The binder covers a patch of strands and loops, rich in arginine and lysine, on a bacterial multi-ubiquitin domain-containing protein. It is a nanobody, and both chains are numbered sequentially rather than by an antibody scheme. All structures and binding changes here are computed by a model, not measured.

Target sequence: MSENEKHPERLHIFVNRRRFDEGDGVKPEMTGREIAALVDTPADNAVIRFDSGPDKREIGIDESVHIKNGQHFLVTRKVVEGGNEPGTNRK

Starting nanobody: QVKLQESGGGLVQPGGSLRLSCASSVPVRKLSDMGWYRQAPGKQRELVAGIFGAHFKLYADSVKGRFTISRDDAKNTVFLQMNSLTTEDTAVYYCNANQGDEDEYPSYWGQGTQVTVSS

Predicted starting complex, target first:
């Protein structure tokens, strides 16, 4: 409970447009695997990419990247398991 | 609530081309991402291509160099241009979209459009 209402120094990133911070496990160096885990995507089913700044390349599952405050990442599932009915939204 | 409608599927010979369209009930520029998945009989639904914002495109290895995803903000539509088709591309193709601020399950899917590549 030492967290307070002000967190001006907290490192945060966006993965799939959702905000994550140090309380979620964000740290200065993260692997693609760790970034994918923030959005509950197993490493073997994830494609991880930078979505901000000049470097838009794919990030390897075991590649460590330096996290800058406010960076955006995209994680895409290669295979969708558990199957929705076509044309309906999942609950 | 996002509604998606695919069109452009059909029967085509190997080596042929098709262009799929996915019309969105909301402006496509306001969606976090859109993409195409496909499902062949007896297989799981797999990613084909994705477009994230204006700049970021992603392709499955099996379609790189043959398929191109694009979006037209004026038409609220995302396209998949499919060239050099083979019988292995036969599947139902589904358009997918997410709004970003509703990133809990579920995301939004169209009804699917059948693509059949056969002699």
């Amino acid at each position: 409970m030492s967290e307070n209402e002000k967190h001006p120094e907290r490192l945060h990133i966006f993965v799939n447009r959702r905000r994550f911070d140090e309380g979620d496990g964000v740290k200065p160096e993260m692997t693609g695997r760790e970034i994918a885990a923030l959005v509950d995507t197993p490493a073997d089913n994830a494609v991880i990419r930078f979505d901000s700044g000049p470097d838009k390349r794919e990030i390897g599952i075991d590649e460590s990247v330096h996290i800058k405050n406010g960076q955006h990442f995209l994680v895409t599932r290669k295979v969708v398991e558990g199957g929705n009915e076509p044309g309906t939204n999942r609950k | 609530q996002v509604k998606l409608q695919e069109s452009g599927g059909g029967l085509v010979q190997p080596g042929g081309s098709l262009r799929l369209s996915c019309a969105s009930s909301v402006p496509v520029r306001k969606l976090s991402d859109m993409g195409w998945y496909r499902q062949a009989p007896g297989k799981q639904r797999e990613l084909v291509a994705g477009i994230f914002g204006a700049h970021f495109k992603l392709y499955a290895d099996s379609v790189k160099g043959r398929f191109t995803i694009s979006r037209d903000d004026a038409k609220n539509t995302v396209f998949l241009q499919m060239n050099s088709l083979t019988t292995e591309d036969t599947a139902v193709y589904y358009c997918n979209a997410n709004q970003g601020d509703e990133d809990e399950y579920p995301s939004y899917w169209g009804q699917g459009t059948q693509v059949t590549v056969s002699s």

Each step makes a substitution in the incumbent, the best design so far.

## An acid at 100

What does G100D do in CDR3? It is predicted to boost binding. Gly100 only grazed the target's Asn16 and Arg17, whereas aspartate forms a salt bridge with Arg17. The pose also shifts, letting binder Asp33 engage target Arg49, Thr76 and Lys91, so the benefit may be partly indirect. This becomes the incumbent.

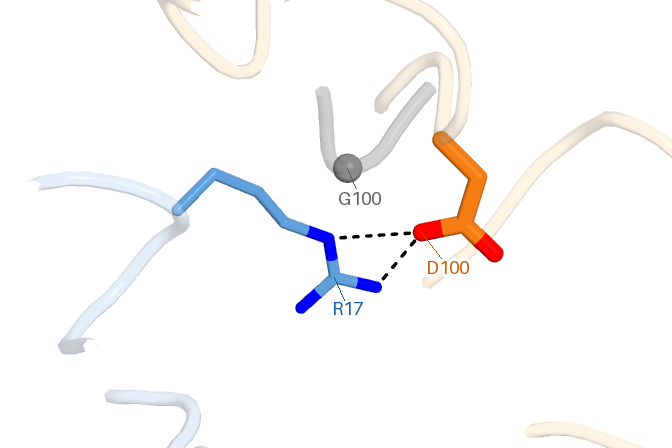
G100D beside target Arg17, with the old binder laid onto the new pose (old side chain gray, new orange, target blue). The close-ups each come from a single predicted structure, whose polar contacts are dashed; the text counts only contacts that most of the models share.

## Glycine at 104

Does E104G matter? Predicted binding stays about the same. Neither residue holds a steady target contact, and losing binder Asn98's hydrogen bond to target Lys91 has little apparent cost. Glu104 stays.

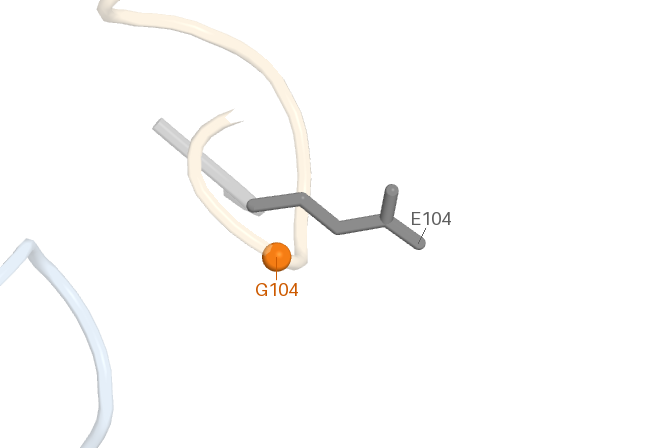
E104G, with no target residue close enough to draw.

## A longer acid at 33

Can CDR1 take D33E? The variant is expected to be a weaker binder. Aspartate formed salt bridges with target Arg49 and Lys91 and a hydrogen bond to Thr76; glutamate keeps only Arg49. Binder Asn96 and Asn98 also lose Lys91, suggesting that the extra length disturbs this cluster. Asp33 remains.

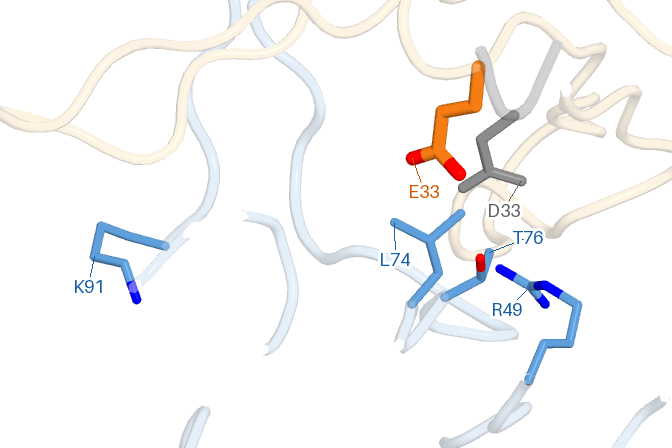
D33E with target Arg49, Leu74, Thr76 and Lys91.

## An amide at 103

What follows from D103N? By the model, it is about as likely to bind. Neither side chain touches the target steadily, which may be why the charge matters little, although binder Asp33 and Tyr105 lose some contacts. The incumbent stands.

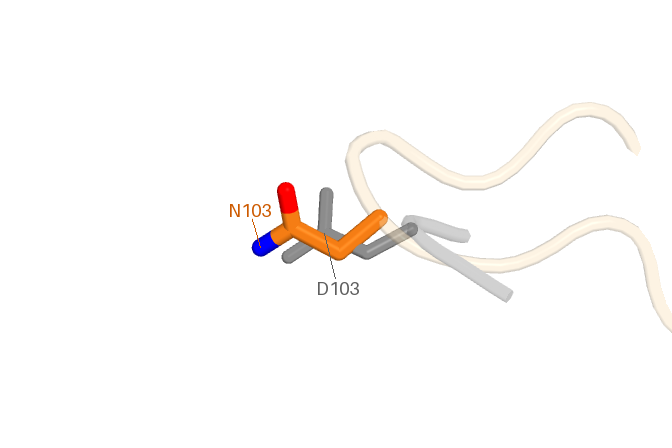
D103N, with no target residue within drawing range.

## A ring at 58

How does L58F fare in CDR2? It is predicted to boost binding. Leucine lay against target Arg49, while phenylalanine rests on Val47 and Lys78. The broader ring probably covers more nonpolar surface, offsetting the loss of binder Asp33's salt bridge to target Lys91. Phe58 is carried forward.

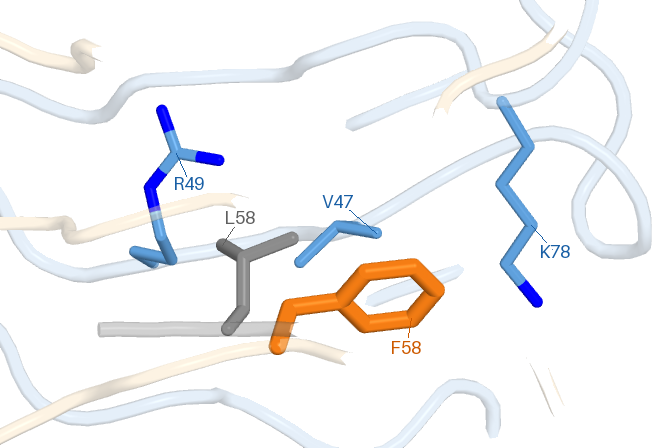
L58F with target Val47, Arg49 and Lys78.

## An acid at 52

What about F52D, in the same loop? We expect a stronger binder. Phenylalanine leaned on target Val47 and Arg49; aspartate instead pairs with Arg49's positive charge, plausibly a better match for this basic patch. Binder Asp33 also regains its salt bridge to target Lys91, and binder Phe56 reaches target Arg57. The incumbent now includes Asp52.

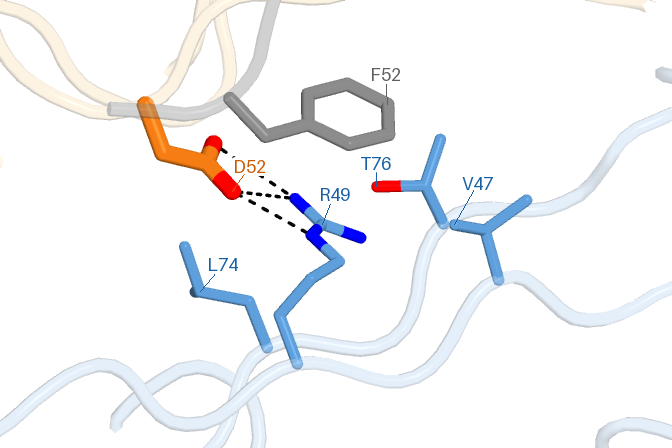
F52D with target Val47, Arg49, Leu74 and Thr76.

## A ring at 106

Where does P106F take us? It is predicted to diminish binding sharply. Proline had no steady contact in the incumbent, and phenylalanine meets target Asn89. However, the pose shifts and binder Asp33 loses hydrogen bonds to target Thr76 and Lys91. Proline, which stays, may help shape CDR3.

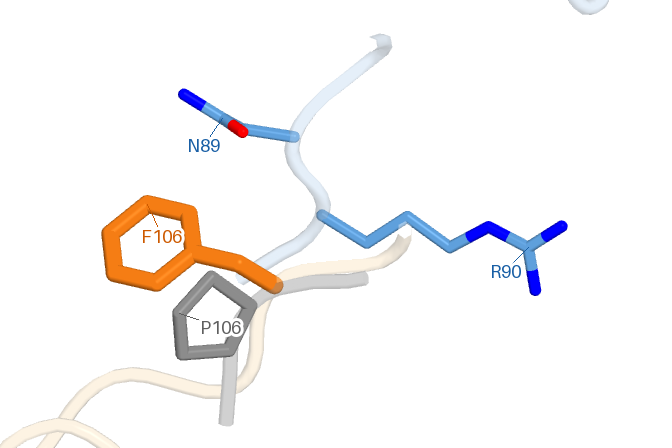
P106F with target Asn89 and Arg90.

## Leucine at 105

Is Y105L tolerated? The model makes it far less likely to bind. Tyrosine lay against target Asn16 and Arg17, but leucine reaches only Asn16, and binder Asp33 lets go of target Lys91. A flat aromatic ring probably suits the arginine better, so Tyr105 is retained.

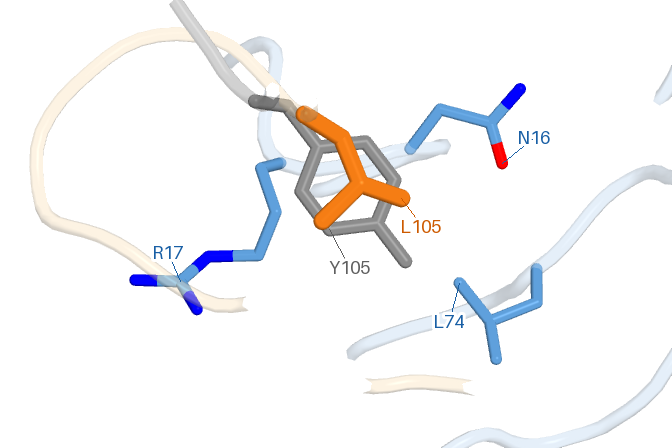
Y105L with target Asn16, Arg17 and Leu74.

## Serine at 33

What happens with D33S? Predicted binding hardly changes. Serine gives up aspartate's salt bridges and hydrogen bonds, merely brushing target Arg49 and Leu74. Binder Asp52 and Phe58 gain packing against target Leu74 and Thr76 respectively, which may compensate. Asp33 stays, though its charge appears dispensable.

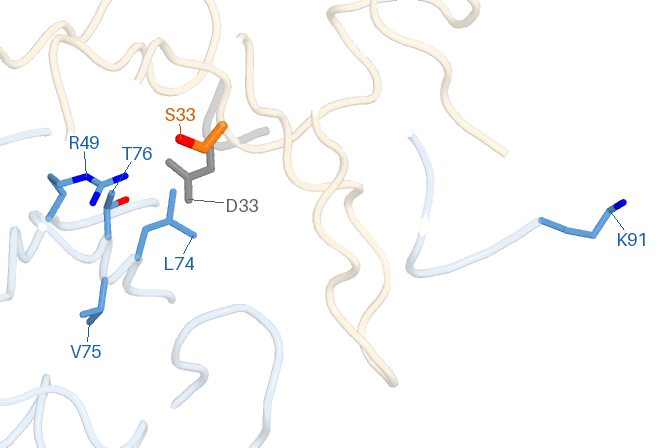
D33S with target Arg49, Leu74, Val75, Thr76 and Lys91.

## Leucine at 33

And D33L? This one is expected to be a weaker binder. Leucine loses aspartate's polar contacts and only skims target Arg49 and Thr76, while binder Tyr37 and Asn96 lose target Lys91. Serine gave up much the same without penalty, so the site likely prefers a short polar residue. Leucine is dropped.

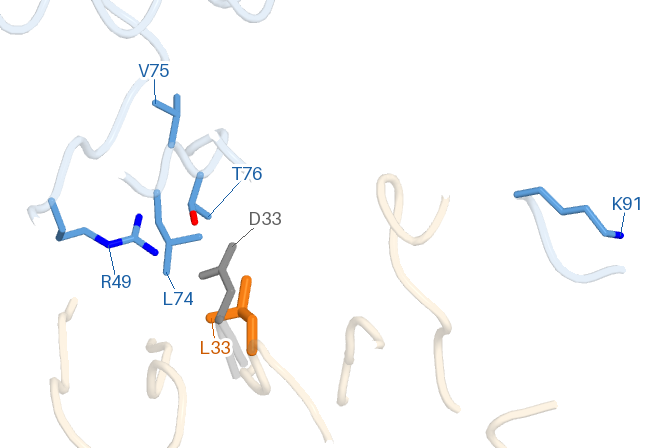
D33L with target Arg49, Leu74, Val75, Thr76 and Lys91.

## Serine at 98

How much does N98S change? It is predicted to diminish binding greatly. Asparagine only just touched target Lys91, and serine has no steady contact. The pose shifts and binder Asp33 loses Lys91, so Asn98 may support the arrangement around that lysine. It is kept.

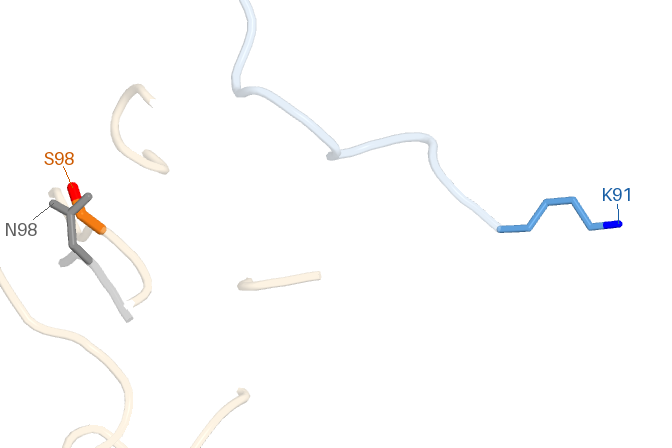
N98S beside target Lys91.

## An acid at 56

Does F56E suit CDR2? It is much less likely to bind, by the model. Phenylalanine nestled against target Arg49, Lys56, Arg57 and Glu58, but with glutamate no reliable pose emerges. Despite the positive charges nearby, this spot seems to need broad packing along those long side chains. Phe56 remains.

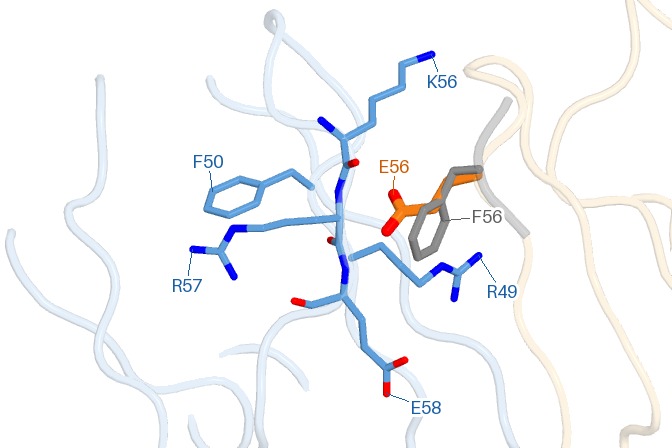
F56E laid onto the earlier pose, with target Arg49, Phe50, Lys56, Arg57 and Glu58.

## An acid at 98

What does N98D bring? A weaker binder is expected. Aspartate, like asparagine, only grazes target Lys91. Salt bridges from binder Asp33 to target Lys91 and from binder Asp52 to target Arg49 disappear, although Asp52 finds target Lys56. The added charge may unsettle this network, and Asn98 stays.

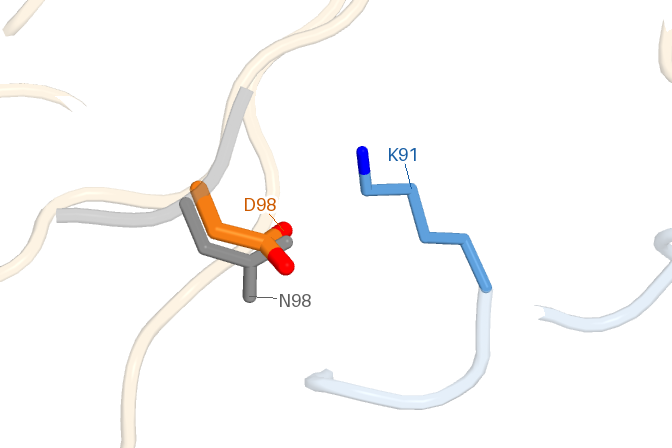
N98D beside target Lys91.

## Valine at 58

How does F58V compare? It is predicted to diminish binding. Valine touches target Val47 and Arg49, as the incumbent's ring does, but presumably covers less. Binder Asp52 also loses its salt bridge to Arg49 and sits near the like charge of target Asp51. The incumbent holds.

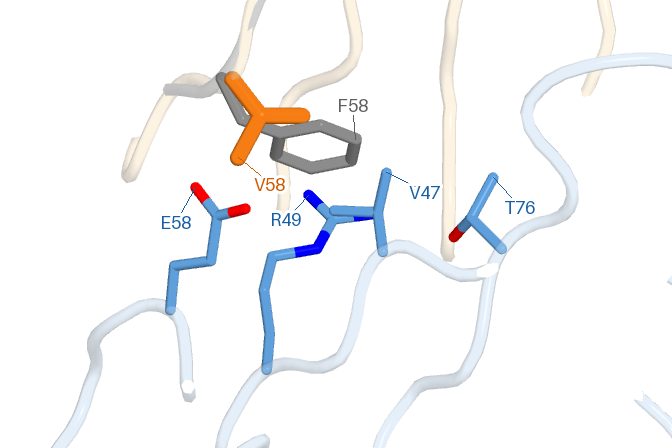
F58V with target Val47, Arg49, Glu58 and Thr76.

## Lysine at 58

What of F58K? The model finds it far less likely to bind. The ring's packing on target Val47 and Arg49 gives way to an uncertain pose. A positive charge plausibly suits neither the nonpolar valine nor the arginine. Phe58 is retained.

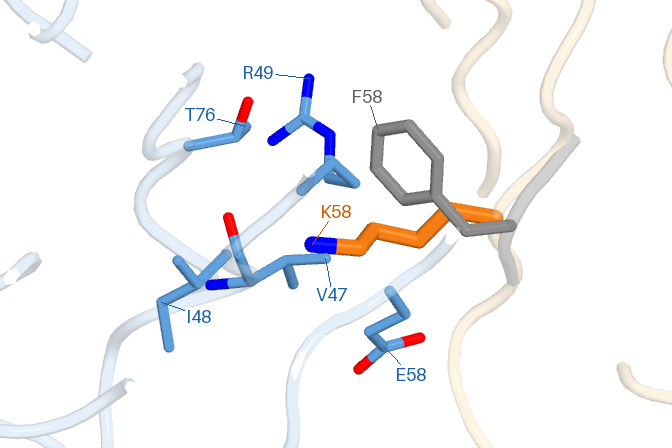
F58K laid onto the earlier pose, with target Val47, Ile48, Arg49, Glu58 and Thr76.

## Phenylalanine at 108

Does Y108F make a difference? Predicted binding is essentially unchanged. Neither ring contacts the target steadily, so the hydroxyl seems unimportant, and binder Trp109 trades packing on target Asn89 for Pro86. Tyr108 stays.

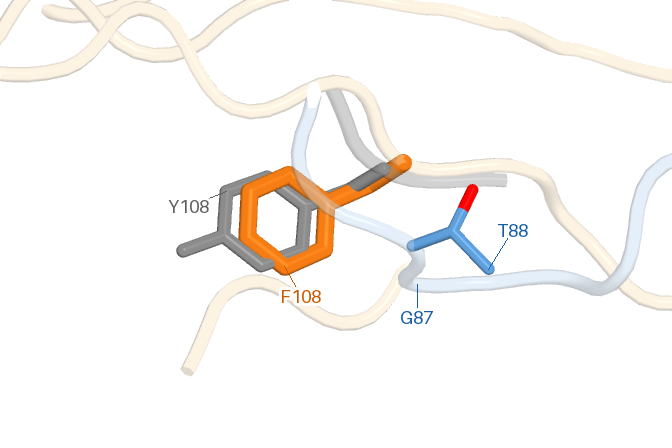
Y108F with target Gly87 and Thr88.

## An acid at 58

What does F58D do? It is expected to be a far weaker binder. Phenylalanine covered target Val47 and Arg49, whereas aspartate yields no dependable pose. With both charges faring badly and leucine and valine trailing the ring, nonpolar area seems to be what counts. Phe58 stays.

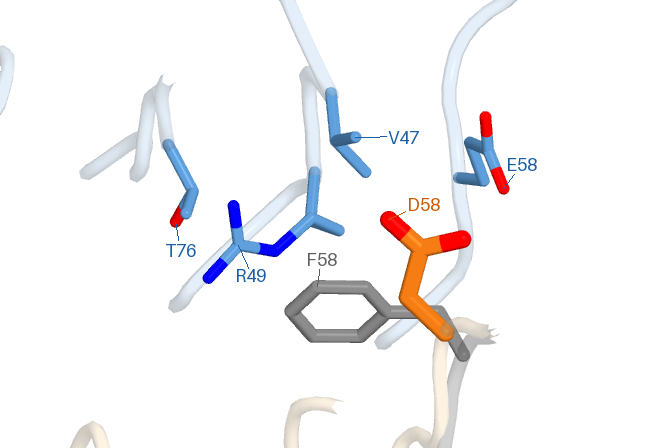
F58D laid onto the earlier pose, with target Val47, Arg49, Glu58 and Thr76.

## The design and its target

The best design is G100D+L58F+F52D. It is predicted to bind far better than the start, with a confidently modelled interface.

Final nanobody: QVKLQESGGGLVQPGGSLRLSCASSVPVRKLSDMGWYRQAPGKQRELVAGIDGAHFKFYADSVKGRFTISRDDAKNTVFLQMNSLTTEDTAVYYCNANQDDEDEYPSYWGQGTQVTVSS

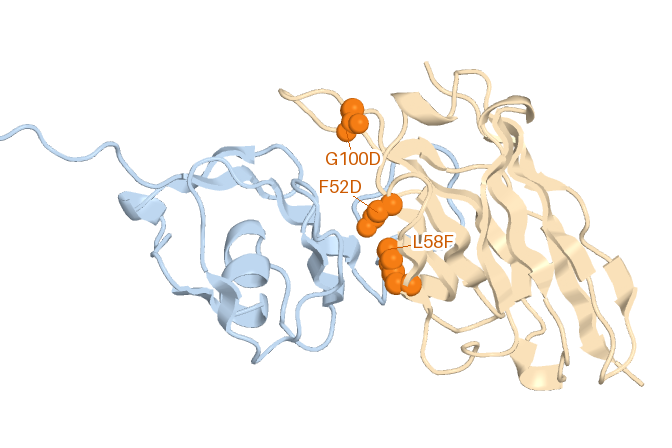
The final complex, with the target pale blue, the binder pale orange and the substituted side chains as orange spheres.

What does this target want? The predictions favor short acids facing its arginines: binder Asp100 at target Arg17 and binder Asp52 at target Arg49. They also favor aromatic rings, with binder Phe56 against target Arg49 and Lys56 through Glu58, binder Phe58 on target Val47 and Arg49, and binder Tyr105 on target Asn16 and Arg17.

Binder position 33 does best with a short polar residue, aspartate or serine. Binder Asn98 and Pro106 are worth keeping despite little direct contact, while 103, 104 and 108 tolerate the substitutions tried. The framework's Tyr37, Gln44, Arg45, Leu47 and Trp109 hold the target's Thr76 to Val80 stretch, partly through backbone hydrogen bonds, though none was varied.

The predictions argue against glutamate or leucine at binder position 33, an acid at 56, a charged or smaller residue at 58, and leucine at 105. Even on this basic surface, an added acid is favored only where it gains a salt bridge without displacing packing the interface depends on.